# Fitting an antibody to a SnoaL-like domain

The antibody studied here covers a largely helical surface of a SnoaL-like domain-containing protein from Actinomycetota, where charged side chains lie beside a hydrophobic patch and a short strand. All structures and binding effects described are computed; none has been measured.

Target sequence: MRTDNAVPARDARSADSRFSPTPFPLGELSEAFEVFEATVAQIAAEAHSDRAAGPAAWARFADLFTPDADYIEHALGTMHGREEIRPWIVKTMTRFPGDHMVAFPNLWTVFDAPTGRVIFEVDNPMCDPGDGSVITATNISIVTYAGDGLWQCEEDVYNPMEFGAAAMRWCDRARELGTLDDDAAQWASTFGRAFRG

Starting heavy-chain and light-chain variable domains: VH: EVQLVESGGGLVQPGGSLRLSCAASGFSIFFYDIHWVRQAPGKGLEWVAYILTFQRLISYADSVKGRFTISADTSKNTAYLQMNSLRAEDTAVYYCARDGPELVGYFAYWGQGTLVTVSS VL: DIQMTQSPSSLSASVGDRVTITCRASQSIGNYLAWYQQKPGKAPKLLIYSASSLQSGVPSRFSGSRSGTDFTLTISSLQPEDFATYYCQQSVRYTLRATFGQGTKVEIK

Predicted starting complex, target first:
């Protein structure tokens, strides 16, 4: 059920003429999204297997987007263009907690062919702290297709407190198990305190 | 295309203060690590500090903690190093450096340096 | 703090020589190490990152390797433009701090 609030969402993406969603055949959109998913999975696997290769691997994520694409991150605002997305994703995904997230499986997916959009829930499981437990948080992503295998927009919708709390729980568990690495320990002592309460 | 230009060096007495600027062009400093690295005459390189504005990360070498403050003004695309309580051992050429999108924590781009002399 | 110990502090070599410079980290840093070249009056130039990856535009006679906490920069056949001072650097990525080695001056014999 949709409710109309007193304040219109005038600053929503539909008011920004930088991109205009267009229809795409469902088969084309589905195939393009399959490539998007496979690319992210390959990047994540490469970064996980060799952490020193992580920056180069995550830099390729930006190549999924058009040169003038928008990436909407509600806690930080909008990255305008591929060349703002690139340093942002590399630094986010190659530092704790991002570099301890081992995969990004889709939990469910909705295709909106009339607008060329895919809406999906993404799981962000963290690596095993040493006891087989899985500590995770989820987000909703909306990607808007531009044709030719490229995406003109991504919007990530999530609760940033949940991600911080998951990262802090991971640090606490790793500490108990004696597996807490120096990078995670430094994050916990500087930024992670905000997520204890 | 990527350029870093340091300014604000000069002669200052011990105990004095000086502010260095690193004016950046060809990229937004909001998304990149901006570092200060210094080199005393005839000596090696010493990392001093860095800032990554979008992640609110700031770090200092022990030799300058409490005396130096790094900051950035993204509207001017400029980073700053405020140096207080200066000592003779702070005499050096101060370089501003940036990492790359694939080269996190490695100094791919450097300015030409600005000389700070701390002397009576 | 991680300390980076470079050796030798200086060396003399002739054009065409194979030159090897080592850098030892005081603790494990994985592959988070870079090598820089600096000529007098100039800013340093990145040669090698991630222990062994060659930066764009750097001649292939330069190579880097790692064995545990020991890192090596090799110049397979020294050229006249290679007389310079070389520094290793532990990346800020690992500890939110960077540390340089003391430097190795390569001089004409």
């Amino acid at each position: 059920m949709r409710t109309d609030n007193a304040v219109p969402a005038r600053d929503a993406r539909s008011a920004d003429s930088r991109f205009s969603p267009t229809p795409f055949p469902l088969g084309e959109l589905s195939e393009a999204f399959e490539v998007f998913e496979a690319t992210v999975a390959q990047i994540a696997a490469e970064a996980h297997s060799d952490r020193a290769a992580g920056p180069a691997a995550w830099a390729r994520f930006a190549d999924l987007f058009t040169p003038d694409a928008d990436y909407i991150e509600h806690a930080l605002g909008t990255m305008h263009g591929r060349e703002e997305i690139r340093p942002w994703i590399v630094k986010t995904m190659t530092r704790f907690p991002g570099d301890h997230m081992v995969a990004f499986p889709n939990l469910w997916t909705v295709f909106d062919a009339p607008t060329g959009r895919v809406i999906f829930e993404v799981d962000n499981p963290m690596c095993d702290p040493g006891d087989g437990s899985v500590i995770t948080a989820t987000n909703i992503s909306i990607v808007t297709y531009a044709g030719d295998g490229l995406w003109q927009c991504e919007e990530d919708v999530y609760n940033p407190m949940e991600f911080g709390a998951a990262a802090m729980r991971w640090c606490d568990r790793a500490r108990e198990l004696g597996t807490l690495d120096d990078d995670a320990a430094q994050w916990a002592s500087t930024f992670g305190r905000a997520f204890r309460g | 295309e990527v350029q870093l230009v340091e300014s604000g060096g000069g002669l200052v007495q011990p105990g004095g203060s000086l502010r260095l600027s690193c004016a950046a062009s060809g990229f937004s400093i909001f998304f990149y690590d901006i570092h200060w690295v210094r080199q005393a005459p005839g000596k090696g390189l010493e990392w001093v500090a860095y800032i990554l504005t979008f992640q609110r990360l700031i770090s200092y070498a022990d030799s300058v903690k409490g005396r130096f403050t790094i900051s950035a003004d993204t509207s001017k695309n400029t980073a700053y190093l405020q140096m207080n309580s200066l000592r003779a051992e702070d005499t050096a050429v101060y370089y501003c450096a940036r990492d790359g999108p694939e080269l996190v924590g490695y100094f791919a781009y450097w300015g030409q340096g600005t000389l700070v002399t701390v002397s009576s | 703090d991680i300390q980076m110990t470079q050796s030798p502090s200086s060396l003399s070599a002739s054009v065409g020589d194979r030159v090897t410079i080592t850098c030892r980290a005081s603790q494990s840093i994985g592959n988070y190490l870079a090598w820089y070249q600096q000529k007098p009056g100039k800013a340093p130039k990145l040669l090698i990152y991630s222990a062994s990856s060659l930066q764009s535009g750097v001649p292939s006679r330069f190579s880097g390797s790692r064995s545990g906490t020991d890192f090596t920069l090799t110049i397979s056949s020294l050229q006249p433009e290679d007389f310079a001072t070389y520094y290793c650097q532990q990346s800020v990525r690992y500890t939110l701090r960077a540390t340089f080695g003391q430097g190795t001056k390569v001089e004409i014999k």

Numbering runs sequentially along each chain, without an antibody numbering scheme. Each mutant is built on, and compared with, the current lead, meaning the best design so far.

## Around the target's basic residues

Heavy-chain Leu52Glu/Leu57Lys with light-chain Ser50Asp sharply reduces predicted binding. In the lead, Leu52 rests on target Lys91, Leu57 lies against target Arg95 and Phe191, and Ser50 grazes target Ala52. The mutant cannot be placed reliably. Charges in place of the leucines may spoil nonpolar packing, though no single swap can be blamed.

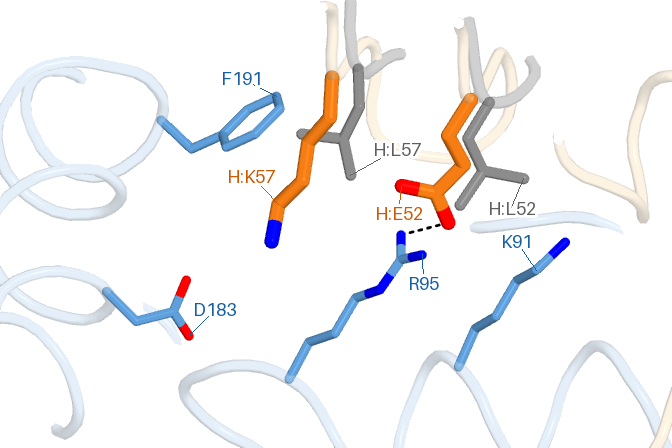
Heavy-chain Leu52Glu/Leu57Lys near target Lys91, Arg95 and Phe191, with old side chains gray, new ones orange and target residues blue. Dashes in these pictures mark polar contacts in a single prediction; the text counts only contacts that most of the models share.

With light-chain Arg93Tyr, predicted affinity falls steeply. Despite sitting near the like-charged target Arg51, the arginine forms a salt bridge with target Asp99 and a hydrogen bond to the target's Thr94 backbone. Tyrosine lacks that charge and flexibility, which may explain why no dependable pose emerges.

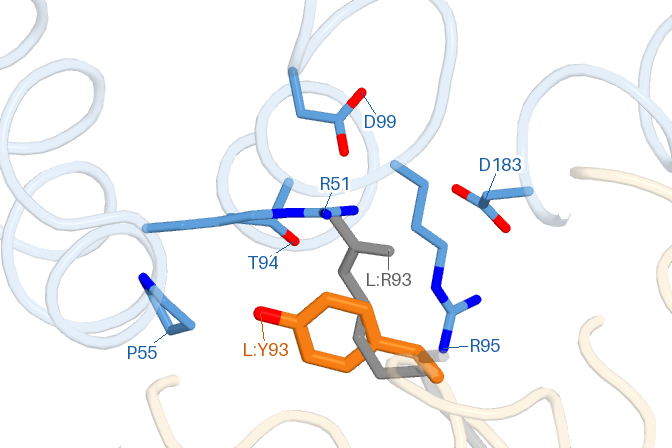
Light-chain Arg93Tyr beside target Arg51, Thr94 and Asp99.

Heavy-chain Pro101Arg/Val104Ile with light-chain Tyr32Lys comes out far behind in the prediction. Pro101 normally meets target Arg86, Val104 touches target Pro55 and Lys91, and Tyr32 skims target Arg51 and Ala52. The new pose is uncertain, but both added positive charges would approach target arginines, so repulsion is plausible.

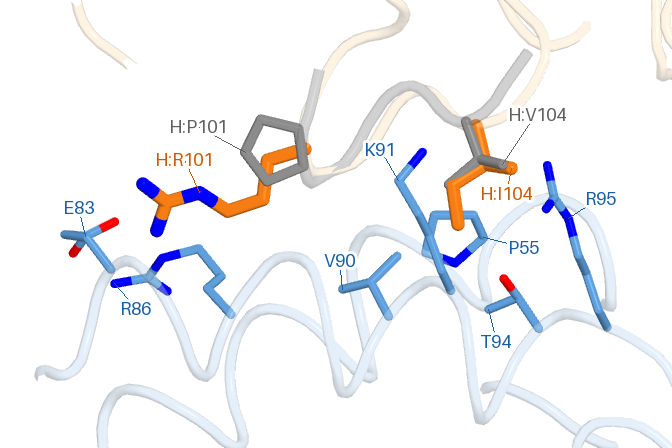
Heavy-chain Pro101Arg/Val104Ile, overlaid on the earlier pose, near target Pro55, Arg86 and Lys91.

## The Trp88 patch and its surroundings

Heavy-chain Phe54Glu is predicted to weaken binding greatly. The lead's ring nestles against target Leu76, Trp88 and Lys91, whereas the mutant finds no convincing fit. Glutamate probably loses that hydrophobic contact and pays to shed its surrounding water.

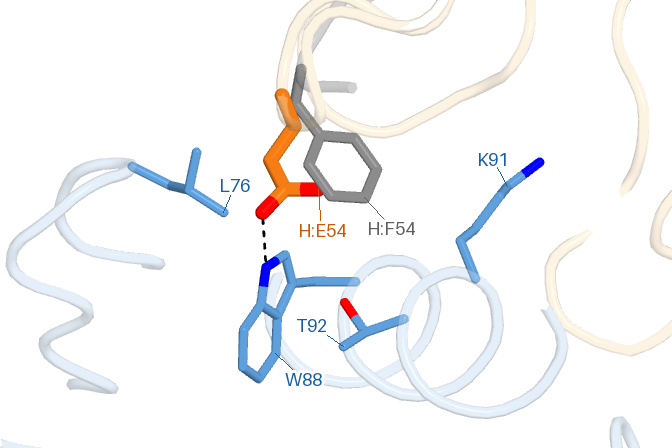
Heavy-chain Phe54Glu beside target Leu76, Trp88 and Lys91.

Heavy-chain Phe31Ala/Tyr50Phe with light-chain Tyr32Lys is much less likely to bind, by the model. Phe31 spans target Met79, Glu84, Pro87 and Trp88, while the tyrosines only brush the target. Alanine would leave a gap, but with several swaps and no trustworthy pose, the cause remains open.

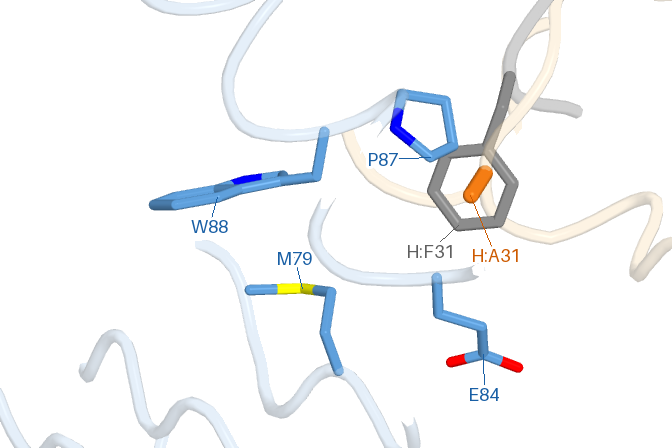
Heavy-chain Phe31Ala near target Met79, Glu84, Pro87 and Trp88.

Heavy-chain Leu52Asp, on its own, makes predicted affinity plunge. An acid beside target Lys91 might look attractive, yet no stable placement results. Heavy-chain Asp33 and Asp99 already pair with that lysine's charge, so position 52 probably serves to cover its hydrocarbon stem. That reading also fits the earlier glutamate mutant.

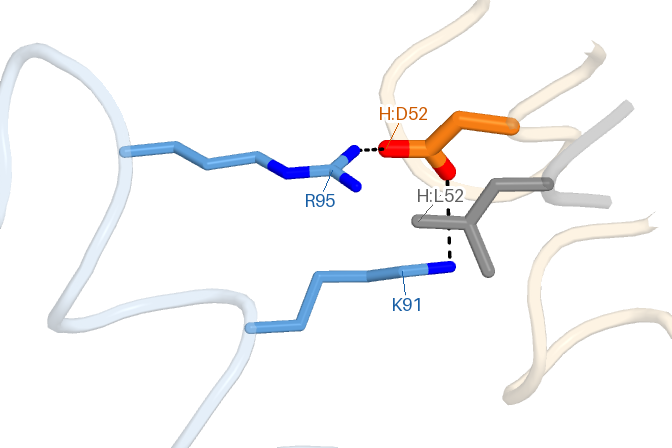
Heavy-chain Leu52Asp beside target Lys91 and Arg95.

Predicted binding is severely reduced by heavy-chain Phe31Leu/Thr53Val with light-chain Arg93Tyr. Thr53 has no consistent target contact, and the mutant's orientation is unresolved. Since Arg93Tyr is so damaging alone, this result says little about the heavy-chain swaps.

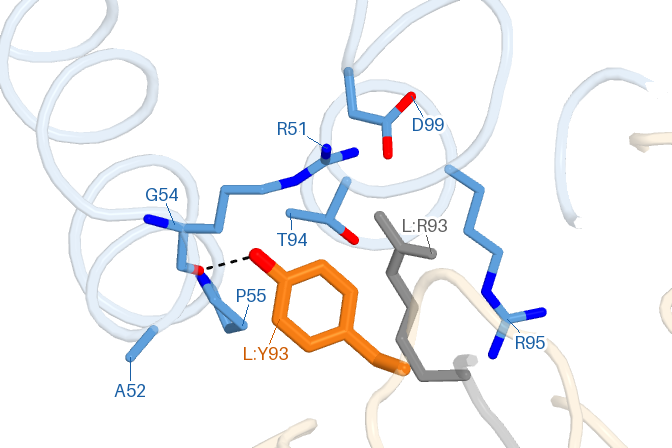
Light-chain Arg93Tyr near target Arg51, Thr94, Arg95 and Asp99.

Heavy-chain Phe31His also lands far behind in the prediction, without a credible pose. Histidine keeps a ring but is more polar, suggesting that the patch around target Met79 and Pro87 needs a hydrophobic partner.

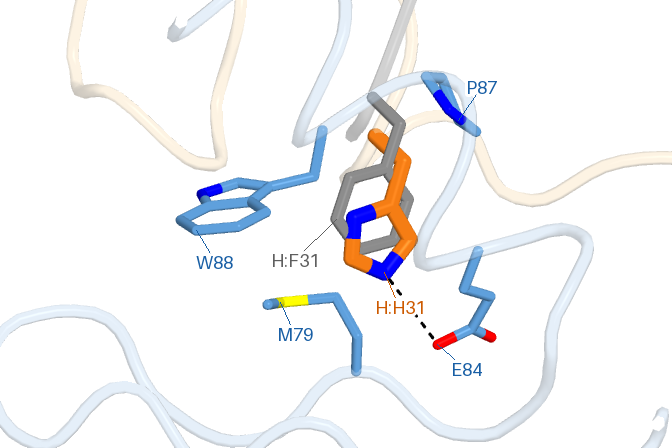
Heavy-chain Phe31His beside target Met79, Glu84, Pro87 and Trp88.

## The strand edge and the Arg95 loop

Heavy-chain Phe30Arg with light-chain Tyr94Ser improves predicted binding and becomes the current lead. Tyr94 only grazes target Asp183, whereas the small serine settles against it and makes a hydrogen bond. Arg30 just reaches target Thr78, where phenylalanine has no lasting contact. Nearby, heavy-chain Phe54 shifts from target Lys91 toward Gly77 and Met79, and heavy-chain Gln55 moves its hydrogen bond from target Arg95 to Thr92. The serine bond is an appealing explanation, but neither swap is tested alone.

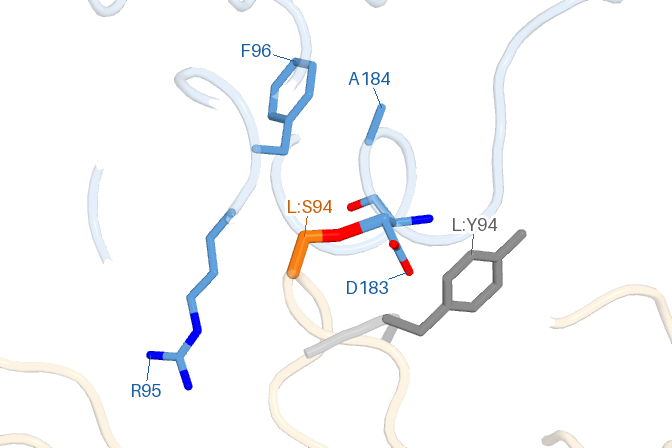
Light-chain Tyr94Ser near target Arg95, Phe96 and Asp183, with the old binder overlaid on the new pose.

Predicted affinity rises again with heavy-chain Tyr50Trp, which is carried forward. Tyrosine hardly reaches target Arg95, but the larger tryptophan lies against it. A broad, electron-rich ring suits arginine's flat, positive group, and this probably contributes. Light-chain Thr95 also gains a backbone hydrogen bond to target Gln186.

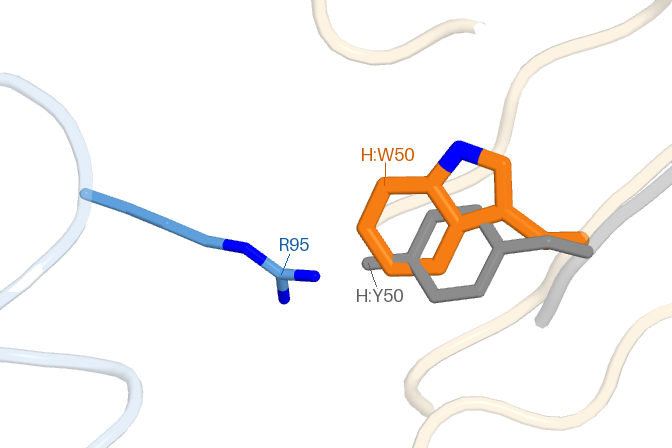
Heavy-chain Tyr50Trp beside target Arg95.

Heavy-chain Val104Thr with light-chain Arg93Gln is predicted to weaken binding. Position 104 trades contact with target Lys91 for Pro55. Glutamine loses the arginine's hydrogen bond to the target's Thr94 backbone and only skims the surface, and the bond to target Gln186 disappears. Either swap could be responsible, although the result agrees with the earlier cost of replacing Arg93.

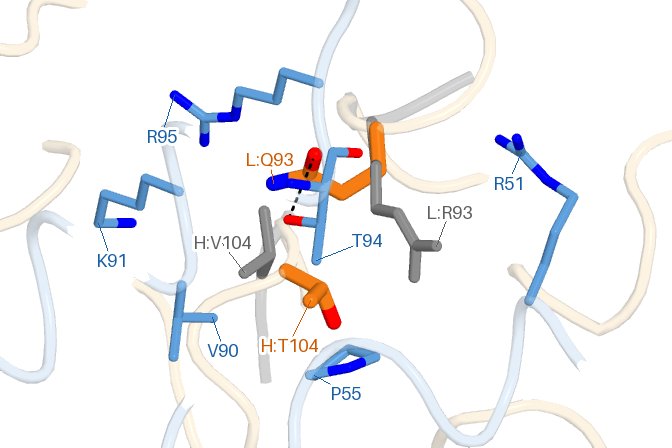
Heavy-chain Val104Thr and light-chain Arg93Gln near target Pro55, Lys91 and Thr94.

Heavy-chain Asp33Ala/Arg56Asn with light-chain Leu96Pro causes a large drop in predicted affinity and leaves the pose undetermined. In the lead, Asp33 forms salt bridges with target Lys91 and Arg95, Arg56 brushes target Ala75 and Leu76, and Leu96 rests on target Gln186. Losing the salt bridges is a likely cause, though proline could also distort the light-chain loop.

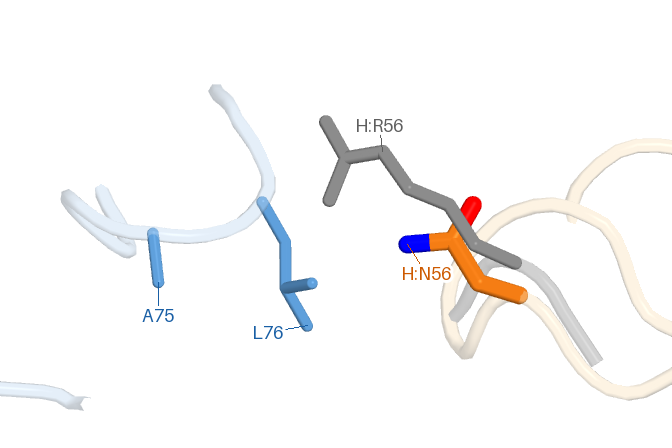
Heavy-chain Arg56Asn, overlaid on the earlier pose, near target Ala75 and Leu76.

## Along the Pro87 to Thr92 helix

Heavy-chain Phe54Val with light-chain Tyr32Ile comes out behind in the prediction. Valine keeps contact with target Trp88 but misses Leu76, Gly77 and Met79. Light-chain position 32 stays marginal beside target Arg51, while light-chain Leu96 leaves target Gln186. Taken with Phe54Glu, this suggests that position 54 needs size as well as hydrophobicity.

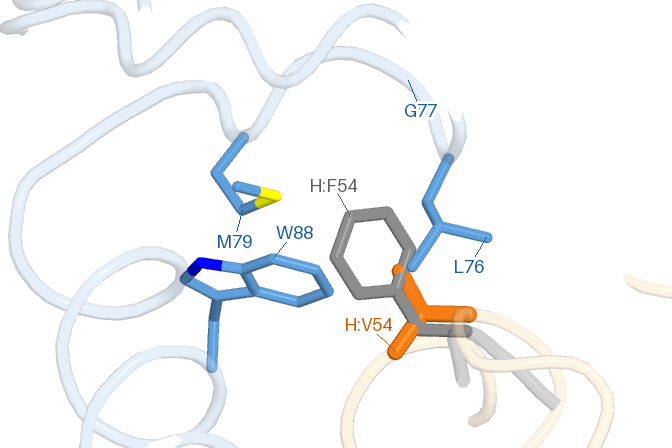
Heavy-chain Phe54Val beside target Leu76, Gly77, Met79 and Trp88.

Heavy-chain Phe31Leu alone leaves predicted binding essentially unchanged, so the lead stays. Leucine retains target Met79, Glu84 and Pro87 and also reaches Trp88. Heavy-chain Arg30 gains a hydrogen bond to the target's Leu76 backbone, while heavy-chain Gln55 loses its bond to target Thr92. Given the alanine and histidine mutants, position 31 seems to need nonpolar bulk, with aromaticity optional.

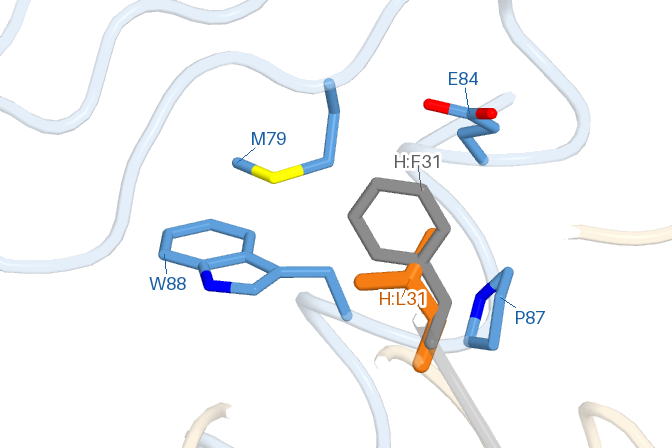
Heavy-chain Phe31Leu beside target Met79, Glu84, Pro87 and Trp88.

Heavy-chain Gly100Asn is less likely to bind, by the model. Neither residue touches the target consistently, and contacts elsewhere are both gained and lost, giving no clear explanation. Glycine may permit a loop shape that asparagine disfavors.

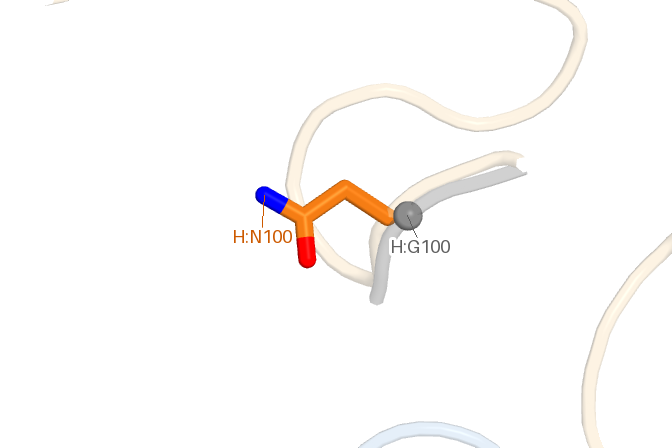
Heavy-chain Gly100Asn, with no target residue close enough to be drawn.

With heavy-chain Tyr32Ile, predicted binding is strongly reduced. Tyrosine sits against target Pro87, whereas isoleucine only glances off Pro87 and Lys91. Some contacts appear elsewhere, but heavy-chain Trp50 leaves target Arg95 and the hydrogen bond to target Gln186 is lost. Aromatic rings pair well with proline, and this one may also steady the binder's orientation.

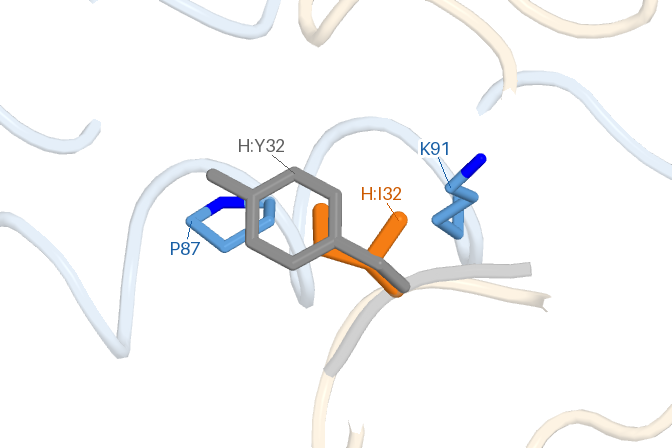
Heavy-chain Tyr32Ile beside target Pro87 and Lys91.

Heavy-chain Phe31Leu/Gln55Met with light-chain Ser91Ala comes out ahead in the prediction and takes over as the current lead. Leu31 adds contact with target Trp88 and a backbone hydrogen bond to target Lys91. Methionine gives up glutamine's bond to target Thr92 and lies along Lys91 and Arg95, whose long stems suit a flexible, nonpolar neighbor. Heavy-chain Arg56 now meets target Phe191. Because Phe31Leu is neutral alone and light-chain position 91 has no regular target contact, Gln55Met is a plausible contributor, but its effect is not isolated.

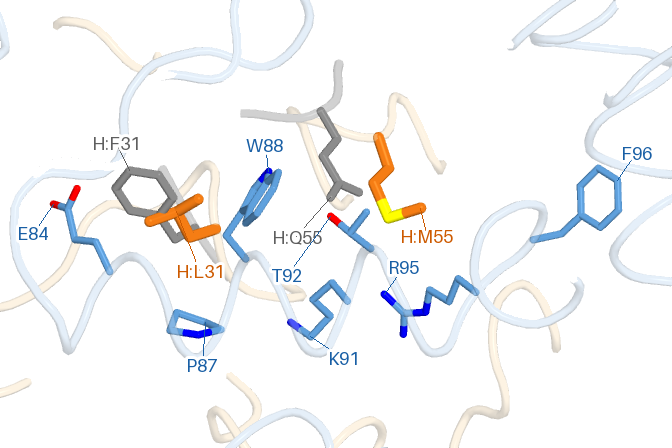
Heavy-chain Phe31Leu/Gln55Met near target Pro87, Trp88, Lys91, Thr92 and Arg95.

## The whole interface

The best design overall carries heavy-chain Phe30Arg/Phe31Leu/Tyr50Trp/Gln55Met and light-chain Ser91Ala/Tyr94Ser. Its predicted binding is far better than the starting antibody's, and its interface is modelled with confidence.

Final sequences: VH: EVQLVESGGGLVQPGGSLRLSCAASGFSIRLYDIHWVRQAPGKGLEWVAWILTFMRLISYADSVKGRFTISADTSKNTAYLQMNSLRAEDTAVYYCARDGPELVGYFAYWGQGTLVTVSS VL: DIQMTQSPSSLSASVGDRVTITCRASQSIGNYLAWYQQKPGKAPKLLIYSASSLQSGVPSRFSGSRSGTDFTLTISSLQPEDFATYYCQQAVRSTLRATFGQGTKVEIK

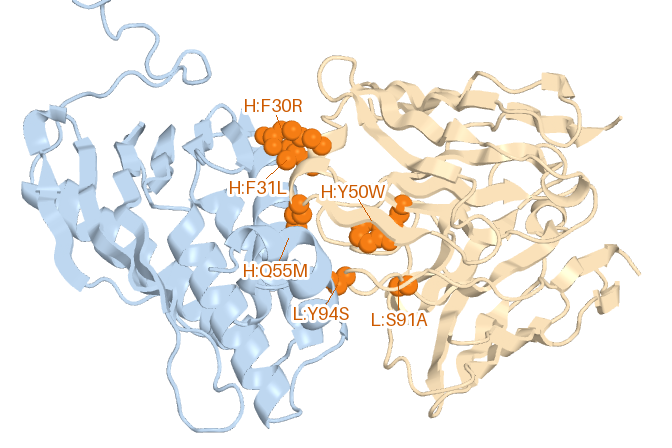
The final complex, with the target pale blue, the binder pale orange and side chains that differ from the start as orange spheres.

The predictions favor treating target Lys91 and Arg95 as both charged and hydrophobic. Heavy-chain Asp33 and Asp99 supply the opposite charges, while Trp50, Leu52 and Met55 cover the side chains. Around target Trp88 and Pro87, the favored heavy-chain residues are a large hydrophobe at 54, leucine or phenylalanine at 31, and tyrosine at 32.

At the edges, the modelled interface accommodates heavy-chain Arg30, hydrogen-bonded to the backbone of target Leu76 and Thr78, and a small light-chain Ser94 against target Asp183. The predictions also favor keeping heavy-chain Gly100 and light-chain Arg93, though their final contacts do not explain why. They argue against acids at heavy-chain 52 or 54, histidine at heavy-chain 31, and trading the rings at heavy-chain 32 or 54 for smaller branched side chains.